A binder for this Caulobacter toxin faces a mixed chemical problem. The site spans helices and strands where positive, negative and greasy side chains lie close together, so covering a hydrophobic patch can also mean approaching a charge that needs a partner.

Target toxin, possibly one domain of it: MSGYRLSFLARRDIDDIRAYSKAQWGPRRAAAYLRDIQRAFDLVGSHPAAGRQDERLISVYRRHTVGSHVIFYRSASQMTLIVRILHQQMDPSSHL

Starting nanobody: EVQLVESGGGLVQAGGSLRLSCVASGIDVEYDKMAWYRQPPGNERDWVATIAVFSTNYADSVKGRFTVSRDNAKNTLYLQMNSLEPEDTATYYCWDSFSKIWGQGTLVTVSS

The two are predicted to dock like this:
């Protein structure tokens, strides 16, 4: 019973990750990676304090790493809002 | 406004199959965590299955017999029920975790 939702931009990030992973590794390996991402969504939804506060951003965003990606999220009322899912090599200040 | 409308229930013999549909509006079934629940006559609502963006999970009592899926183009959630038993008799509801909205339910009756 996770309490999260995906922002519009996070939904776009998911679409890109799904397409890239399938193209690079085929559907089975991509599905395994995507399930890791799903577990991370569930974790930050049920335990919002699990991620780190991002020191470089003057914001309420927290971050949680899964594989080669970082989930950026914040608390919103009674839910966790997943704002972006960015590749770990991307500069979050350019995308947040 | 969020609406969920279930259909596909009916009377079926034990061992038979049914597919339930849940047509959604006001949400996007591709991205929301959604679930099927059922309420046997005179009992509380029981969890049946959950579908998330990248995973599905099932109650032990339905594993291997029921499959949840979705058609994103039709904005519709499905529950395929095989090898039905009389204990599966219930009103089946779909539920959206984001909006916390329930459908009106569809009755499934499994006869011996």
């Amino acid at each position: 019973m996770s309490g999260y939702r995906l922002s519009f931009l996070a939904r776009r990030d998911i679409d890109d990750i799904r397409a890239y992973s399938k193209a690079q590794w085929g559907p089975r390996r991509a599905a395994a990676y995507l399930r890791d991402i799903q577990r991370a969504f569930d974790l930050v939804g049920s335990h919002p304090a699990a991620g780190r506060q991002d020191e470089r951003l003057i914001s309420v965003y927290r971050r949680h790493t899964v594989g080669s990606h970082v989930i950026f999220y914040r608390s919103a009322s009674q839910m966790t809002l997943i704002v972006r899912i960015l590749h770990q090599q991307m500069d979050p200040s350019s995308h947040l | 406004e969020v609406q969920l409308v279930e259909s596909g229930g009916g009377l079926v013999q034990a061992g038979g199959s049914l597919r339930l549909s849940c047509v959604a509006s006001g949400i996007d079934v591709e991205y929301d965590k959604m679930a099927w629940y059922r309420q046997p006559p005179g009992n509380e609502r029981d969890w049946v299955a959950t579908i998330a963006v990248f995973s599905t999970n099932y109650a032990d009592s339905v594993k291997g017999r029921f499959t949840v899926s979705r058609d994103n183009a039709k904005n519709t959630l499905y529950l395929q029920m095989n090898s039905l038993e009389p204990e599966d008799t219930a009103t089946y509801y779909c539920w959206d975790s984001f909006s916390k909205i329930w459908g009106q339910g569809t009755l499934v009756t499994v006869s011996s």

Nothing here was tested at the bench: structures and effects on binding are all model predictions. Residues are numbered sequentially along each chain, without an antibody numbering scheme. Each step mutates the parent, the best nanobody so far, mainly in its binding loops, CDR1 to CDR3.

## Step 1: positions 32 and 55

Q: What does p.Asp32Glu/p.Ser55Phe do to the starting design?

A: Computed binding goes far down. Binder Asp32, in CDR1, forms a salt bridge with toxin Arg11, while binder Ser55, in CDR2, grazes toxin Gln38. The variant cannot be placed confidently. A longer acid or a bulky ring could each disturb the fit.

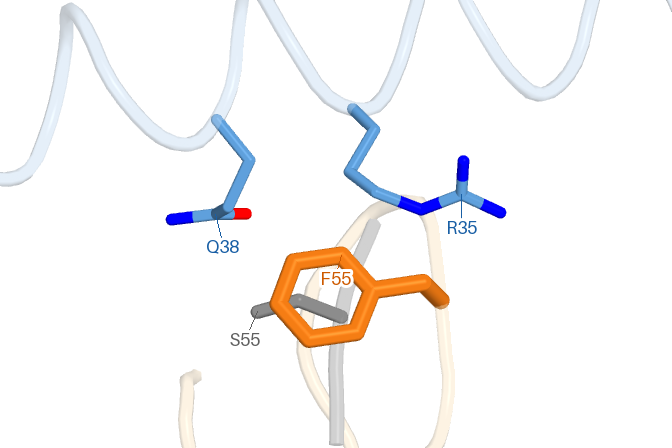
The p.Ser55Phe site near toxin Arg35 and Gln38, with the old side chain gray, the new one orange and toxin residues blue. The close-ups each come from a single predicted structure, whose polar contacts are dashed; the text follows the consensus of the predictions, so the two can differ.

## Step 2: positions 28 and 98

Q: How does p.Asp28Arg/p.Phe98Tyr fare?

A: It scores below the parent, with an uncertain pose. Binder Asp28 lies at the edge of toxin Arg11, so arginine might be repelled. Binder Phe98, in CDR3, rests against strand residues Arg5 and Met79 of the toxin, where an added hydroxyl may be awkward.

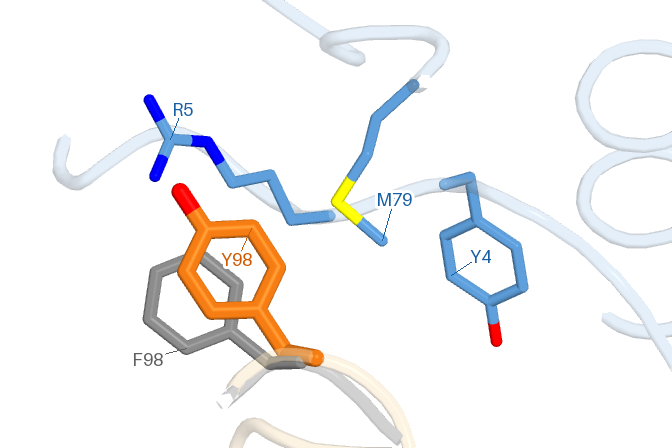
Mutation p.Phe98Tyr, overlaid on the parent's pose, with toxin Tyr4, Arg5 and Met79.

## Step 3: positions 31 and 55

Q: What follows from p.Tyr31Phe/p.Ser55Arg?

A: The variant scores far below the parent. Binder Tyr31, in CDR1, lies against toxin Leu6 and Arg11 and hydrogen-bonds to Asp15. Phenylalanine lacks the hydroxyl that presumably makes this bond, but no reliable pose emerges, and the arginine could also be responsible.

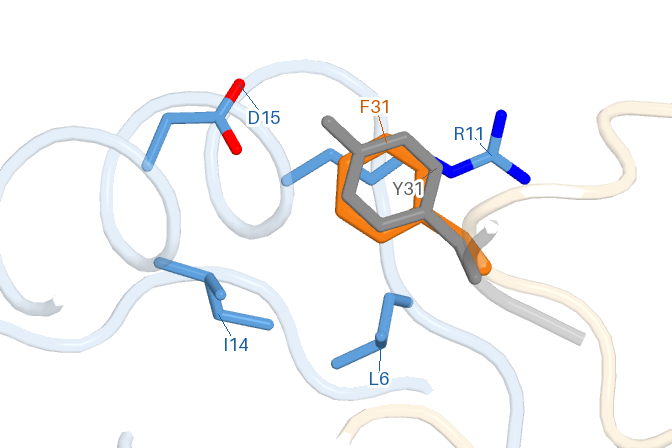
Mutation p.Tyr31Phe amid toxin Leu6, Arg11, Ile14 and Asp15.

## Step 4: positions 28 and 31

Q: Where does p.Asp28Tyr/p.Tyr31Gln stand?

A: Far below the parent. Glutamine can donate a hydrogen bond but has no ring to lay against toxin Leu6 and Arg11, and binder position 28 loses its negative charge. With the placement unresolved, both explanations are tentative.

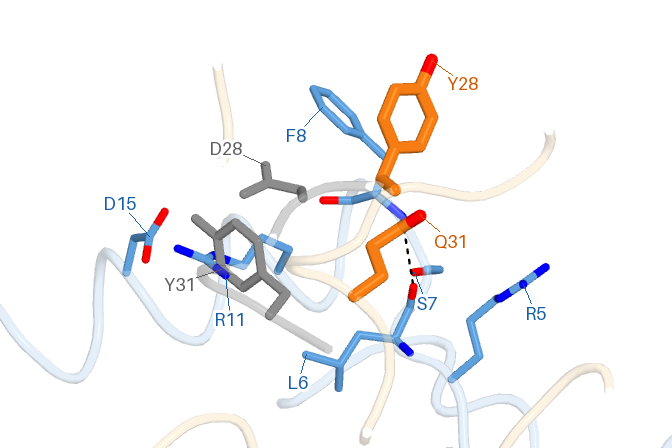
Mutations p.Asp28Tyr/p.Tyr31Gln near toxin Arg5, Leu6, Arg11 and Asp15.

## Step 5: positions 31 and 54

Q: What is predicted for p.Tyr31Asp/p.Phe54Tyr?

A: Computed binding goes down sharply, and the pose is in doubt. Aspartate would put a negative charge near toxin Asp15. Binder Phe54, in CDR2, covers the toxin's Ile14, Leu34, Ile37, Gln38 and Phe41; the effect of its added hydroxyl cannot be read separately.

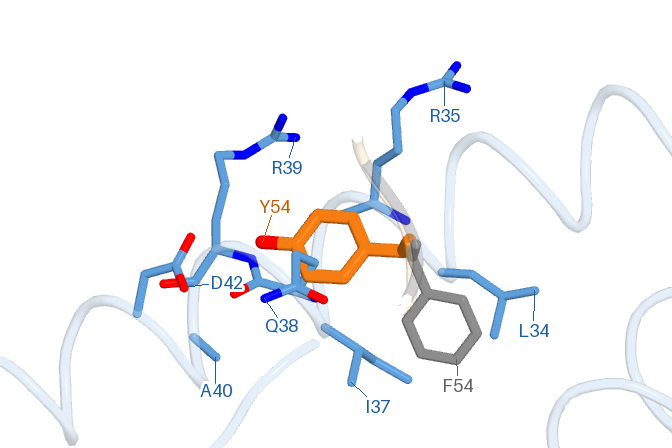
Mutation p.Phe54Tyr, superposed on the parent's pose, beside toxin Leu34, Ile37 and Gln38.

## Step 6: positions 53 and 98

Q: How does p.Val53Trp/p.Phe98Ile compare?

A: It scores far below the parent. Binder Val53, in CDR2, makes a backbone hydrogen bond with toxin Gln38. Tryptophan may crowd that spot, while isoleucine removes the flat ring from toxin Arg5 and Met79. No dependable pose distinguishes these possibilities.

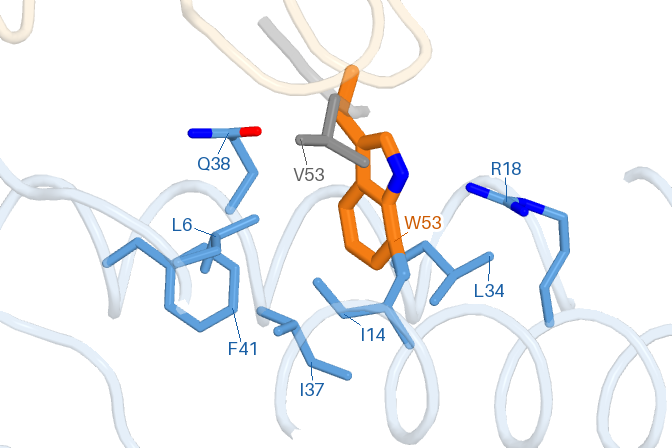
Mutation p.Val53Trp among toxin Ile14, Gln38 and Phe41.

## Step 7: positions 31 and 33

Q: What happens with p.Tyr31Trp/p.Lys33Leu?

A: Computed binding goes down. Binder Lys33, in CDR1, forms a salt bridge with toxin Asp42, which leucine cannot reproduce. Tryptophan also changes the ring size and donor position near toxin Asp15. The variant's contacts are too uncertain to interpret.

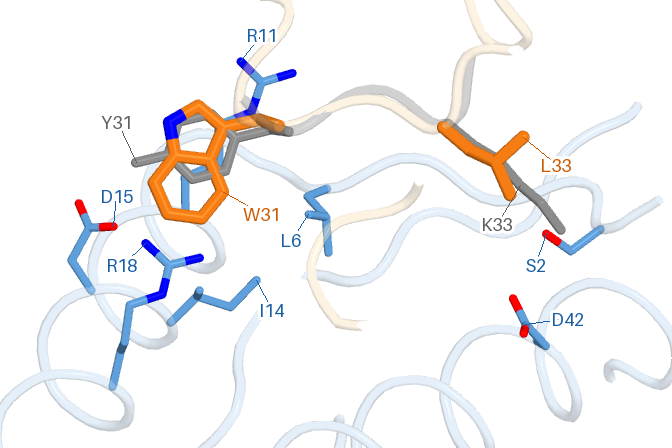
Mutations p.Tyr31Trp/p.Lys33Leu, laid onto the parent's pose, with toxin Arg11, Asp15 and Asp42.

## Step 8: position 53

Q: What does p.Val53Leu do?

A: It scores above the parent and replaces it. Binder Leu53 keeps the backbone hydrogen bond with toxin Gln38 and now packs against Ile14. This lone mutation earns the credit, probably because leucine reaches a hydrophobic surface that the shorter valine leaves uncovered.

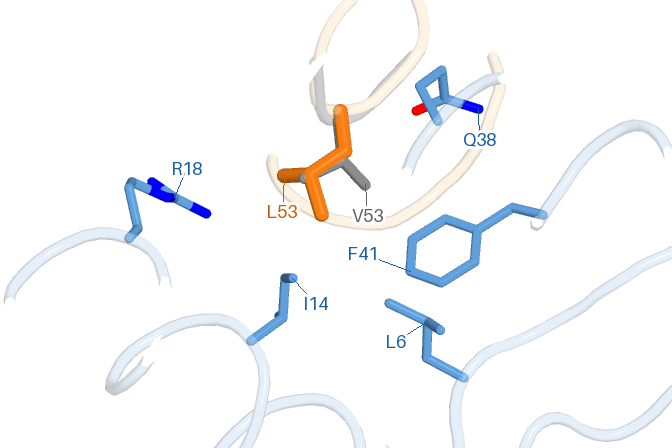
Mutation p.Val53Leu near toxin Ile14, Gln38 and Phe41.

## Step 9: positions 27 and 54

Q: With Leu53 in place, how does p.Ile27Leu/p.Phe54Tyr fare?

A: Computed binding goes up, and both mutations carry forward. Binder Tyr54 retains the parent's packing against toxin Ile14, Leu34 and Gln38, and its backbone bond to Gln38. Binder Leu27, in CDR1, brushes toxin Arg5, where isoleucine had no lasting contact.

Elsewhere, binder Asp28 and Asp96 gain salt bridges with toxin Arg11 and Arg5 respectively, and binder Lys33 meets toxin Tyr4. Binder Glu30 loses its bridge to toxin Arg18, Asp32 its bridge to Arg11, and Tyr31 its packing on Leu6. This rearrangement may explain the gain, though neither mutation is isolated. Tyr54 is evidently acceptable here, which points suspicion at Asp31 in step 5.

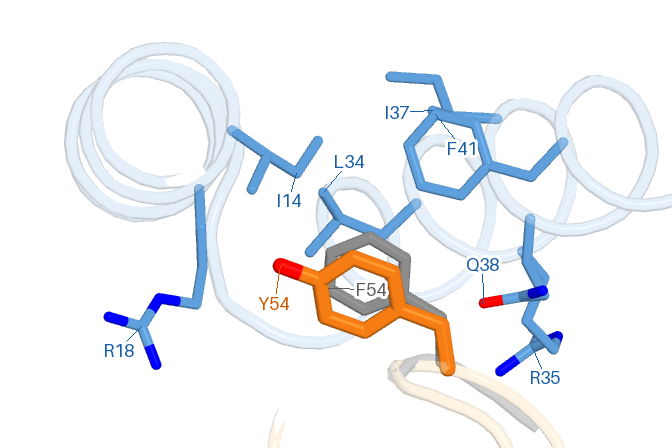
Mutation p.Phe54Tyr beside toxin Ile14, Leu34 and Gln38.

## Step 10: positions 31 and 32

Q: What comes of p.Tyr31Trp/p.Asp32Asn?

A: The variant scores far below the parent and has no trustworthy pose. Binder Asp32 now pairs with toxin Arg5, a salt bridge that neutral asparagine cannot make. Tryptophan may also fit poorly between toxin Arg11 and Asp15.

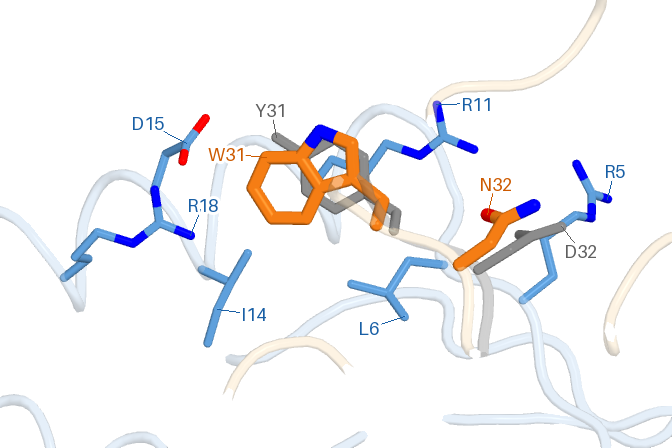
Mutations p.Tyr31Trp/p.Asp32Asn with toxin Arg5, Arg11 and Asp15.

## Step 11: positions 30 and 34

Q: How does p.Glu30Tyr/p.Met34Leu, both in CDR1, compare?

A: It scores above the parent and becomes the new one. Binder Glu30 sits near the like charge of toxin Asp15; neutral Tyr30 only skims Asp15 and Arg18. Binder position 34 has no persistent toxin contact before or after.

Binder Tyr31 gains packing against toxin Leu6 and Asp15, and binder Asp32 against toxin Arg5, while binder Ala52 leaves toxin Gln38. Relief of repulsion is a plausible cause, although the new leucine could help by shaping the loop.

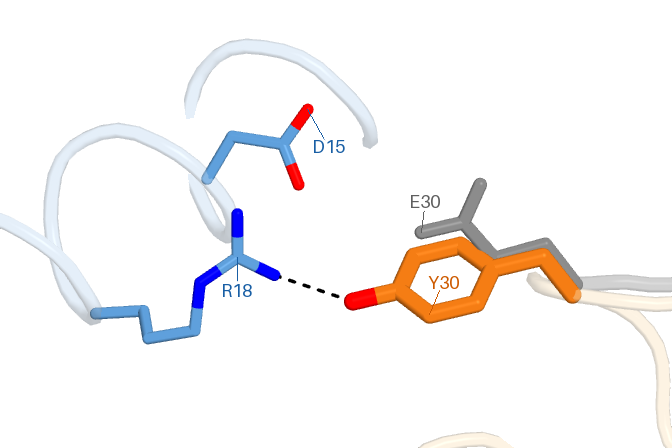
Mutation p.Glu30Tyr next to toxin Asp15 and Arg18.

## Step 12: positions 31 and 98

Q: What does p.Tyr31Gln/p.Phe98Tyr do to this parent?

A: Computed binding goes far down, leaving the placement unclear. Glutamine gives up the ring lying against toxin Leu6, Arg11 and Asp15, and tyrosine adds polarity where binder Phe98 meets toxin Tyr4, Arg5 and Met79. Both have appeared in losing pairs, but never alone.

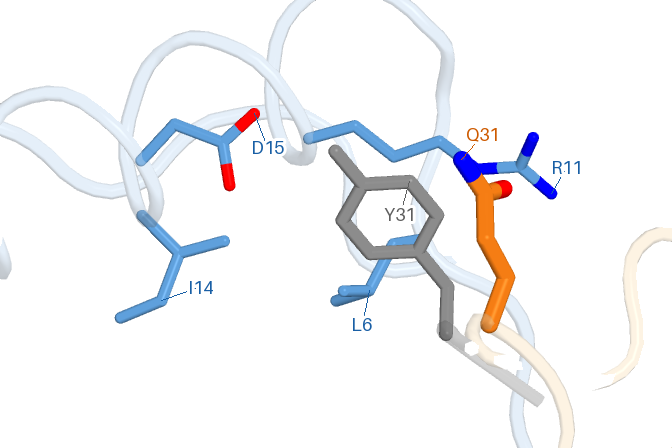
Mutation p.Tyr31Gln, overlaid on the parent's pose, among toxin Leu6, Arg11 and Asp15.

## Step 13: positions 30 and 32

Q: Where does p.Tyr30Glu/p.Asp32Glu land?

A: Far below the parent. Binder Glu30 again brings a like charge close to toxin Asp15. Binder Glu32 keeps aspartate's salt bridges with toxin Arg5 and Arg11 but loses its packing on Arg5, and binder Ala52 returns to toxin Gln38. Renewed repulsion would agree with step 11, though the longer acid at 32 may contribute.

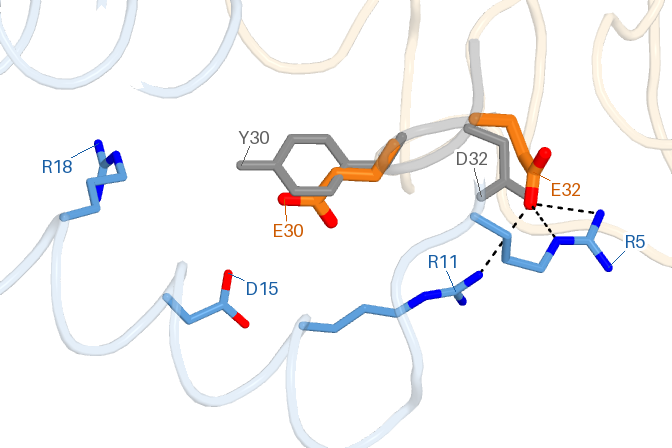
Mutations p.Tyr30Glu/p.Asp32Glu with toxin Arg5, Arg11, Asp15 and Arg18.

## Step 14: positions 27 and 31

Q: What is the effect of p.Leu27Trp/p.Tyr31Glu?

A: Computed binding goes down steeply, with no settled pose. Glutamate replaces the binder's hydrogen-bond donor to toxin Asp15 with a like charge. Tryptophan also adds considerable bulk where binder Leu27 just reaches toxin Arg5.

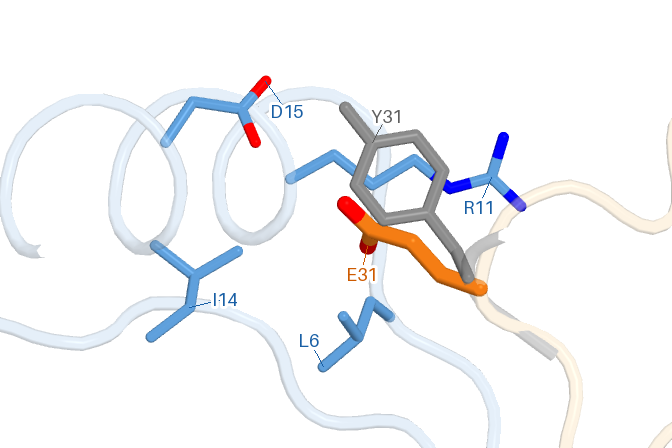
Mutation p.Tyr31Glu, laid onto the parent's pose, near toxin Leu6, Arg11 and Asp15.

## Step 15: positions 31 and 54

Q: How does p.Tyr31Phe/p.Tyr54Ala fare?

A: It scores far below the parent. The binder loses both its hydroxyl near toxin Asp15 and the ring covering toxin Ile14, Leu34 and Gln38. Alanine could still make a backbone bond but offers little surface. The model cannot place this variant reliably.

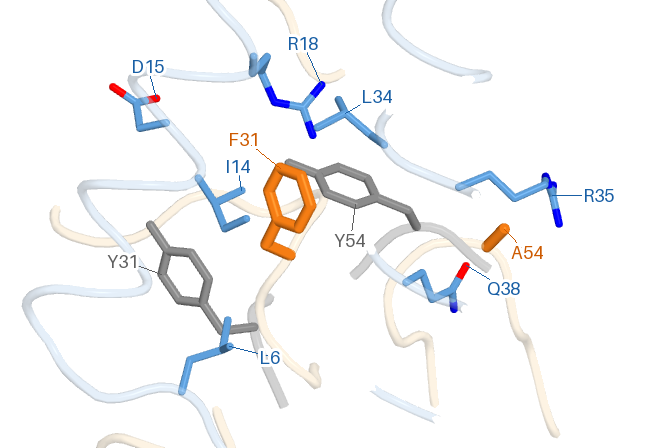
Mutations p.Tyr31Phe/p.Tyr54Ala with toxin Ile14, Asp15, Leu34 and Gln38.

## Step 16: positions 55 and 98

Q: What follows from p.Ser55Trp/p.Phe98Leu?

A: Computed binding goes far down, and the pose is unreliable. Tryptophan may be too large for binder Ser55's spot beside toxin Gln38. Leucine stays hydrophobic but may cover toxin Tyr4, Arg5 and Met79 less well than a ring.

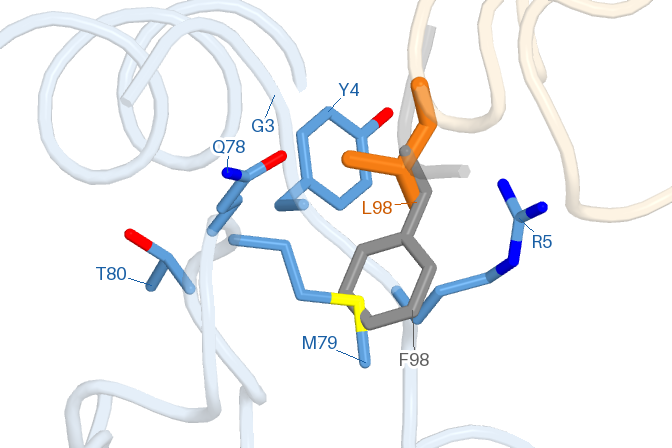
Mutation p.Phe98Leu beside toxin Tyr4, Arg5 and Met79.

## Step 17: positions 31 and 98

Q: What is predicted for p.Tyr31Trp/p.Phe98Tyr?

A: The pair scores far below the parent, without a convincing placement. Both binder positions remain aromatic, so a ring alone seems insufficient. Exact shape and polar-group position may matter near toxin Asp15, near Met79, or at both sites.

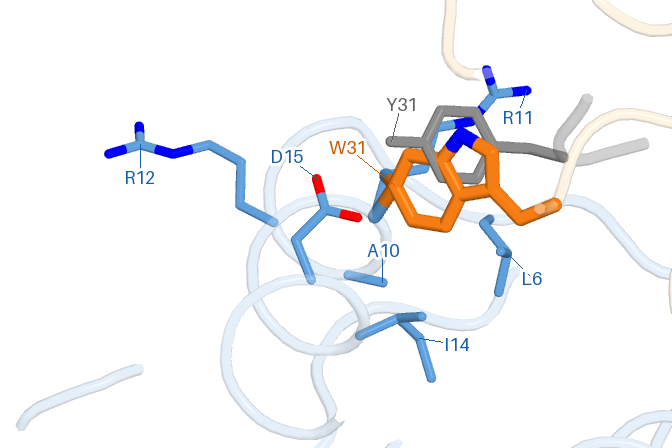
Mutation p.Tyr31Trp amid toxin Leu6, Arg11, Ile14 and Asp15.

## Step 18: positions 30 and 98

Q: How does p.Tyr30Asn/p.Phe98Leu compare?

A: Computed binding goes far down. Binder Asn30 lacks tyrosine's light touch on toxin Asp15 and Arg18. Binder Leu98 keeps toxin Arg5 and Met79 but trades Tyr4 for Gly3.

Binder Asp32 loses its bridge to toxin Arg11, and binder Lys33 and Leu53 lose toxin Tyr4 and Ile14 respectively. Binder Leu53 reaches toxin Phe41 instead, and binder Ser55 gains hydrogen bonds with toxin Gln38. These gains apparently fail to offset the losses, which either mutation could cause.

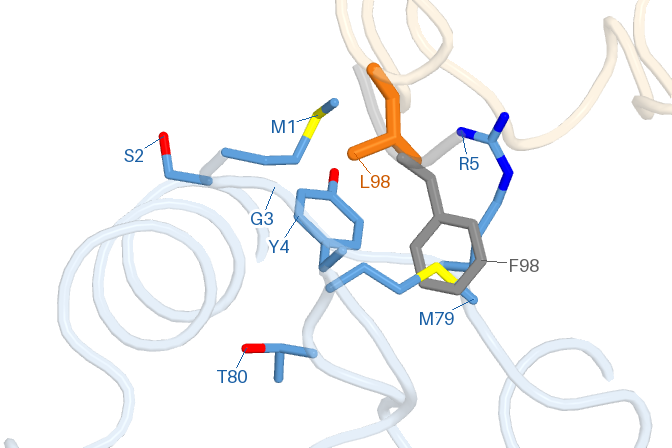
Mutation p.Phe98Leu with toxin Gly3, Tyr4, Arg5 and Met79.

## What the toxin wants

The best design comes from step 11 and carries p.Ile27Leu/p.Glu30Tyr/p.Met34Leu/p.Val53Leu/p.Phe54Tyr. It scores far above the start, with a confidently predicted interface.

Final nanobody: EVQLVESGGGLVQAGGSLRLSCVASGLDVYYDKLAWYRQPPGNERDWVATIALYSTNYADSVKGRFTVSRDNAKNTLYLQMNSLEPEDTATYYCWDSFSKIWGQGTLVTVSS

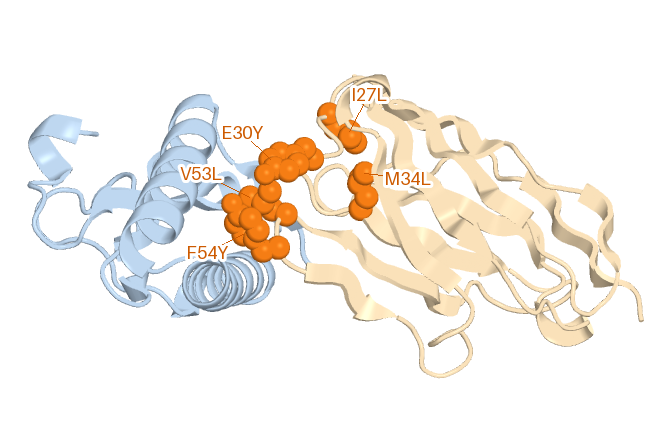
The final complex, with the toxin pale blue, the binder pale orange and side chains differing from the start as orange spheres.

In CDR1, the predictions favor Tyr31, which packs against toxin Leu6 and Arg11 and hydrogen-bonds to Asp15. Beside it, they favor a short acid at 32 for toxin Arg5 and Arg11, lysine at 33 for toxin Asp42 and Tyr4, and neutral tyrosine over glutamate at 30.

In CDR2, they favor leucine at 53 to reach toxin Ile14 and an aromatic ring at 54 over toxin Ile14, Leu34 and Gln38, with backbone bonds to Gln38 preserved. In CDR3, they favor Asp96 paired with toxin Arg5, and Phe98 against toxin Tyr4, Arg5 and Met79.

They disfavor acids near toxin Asp15, large side chains at binder position 55, and every tested replacement of binder Tyr31, Asp32, Lys33 or Phe98. Only Leu53 is tested alone, so the other preferences are inferences from contacts and paired mutations.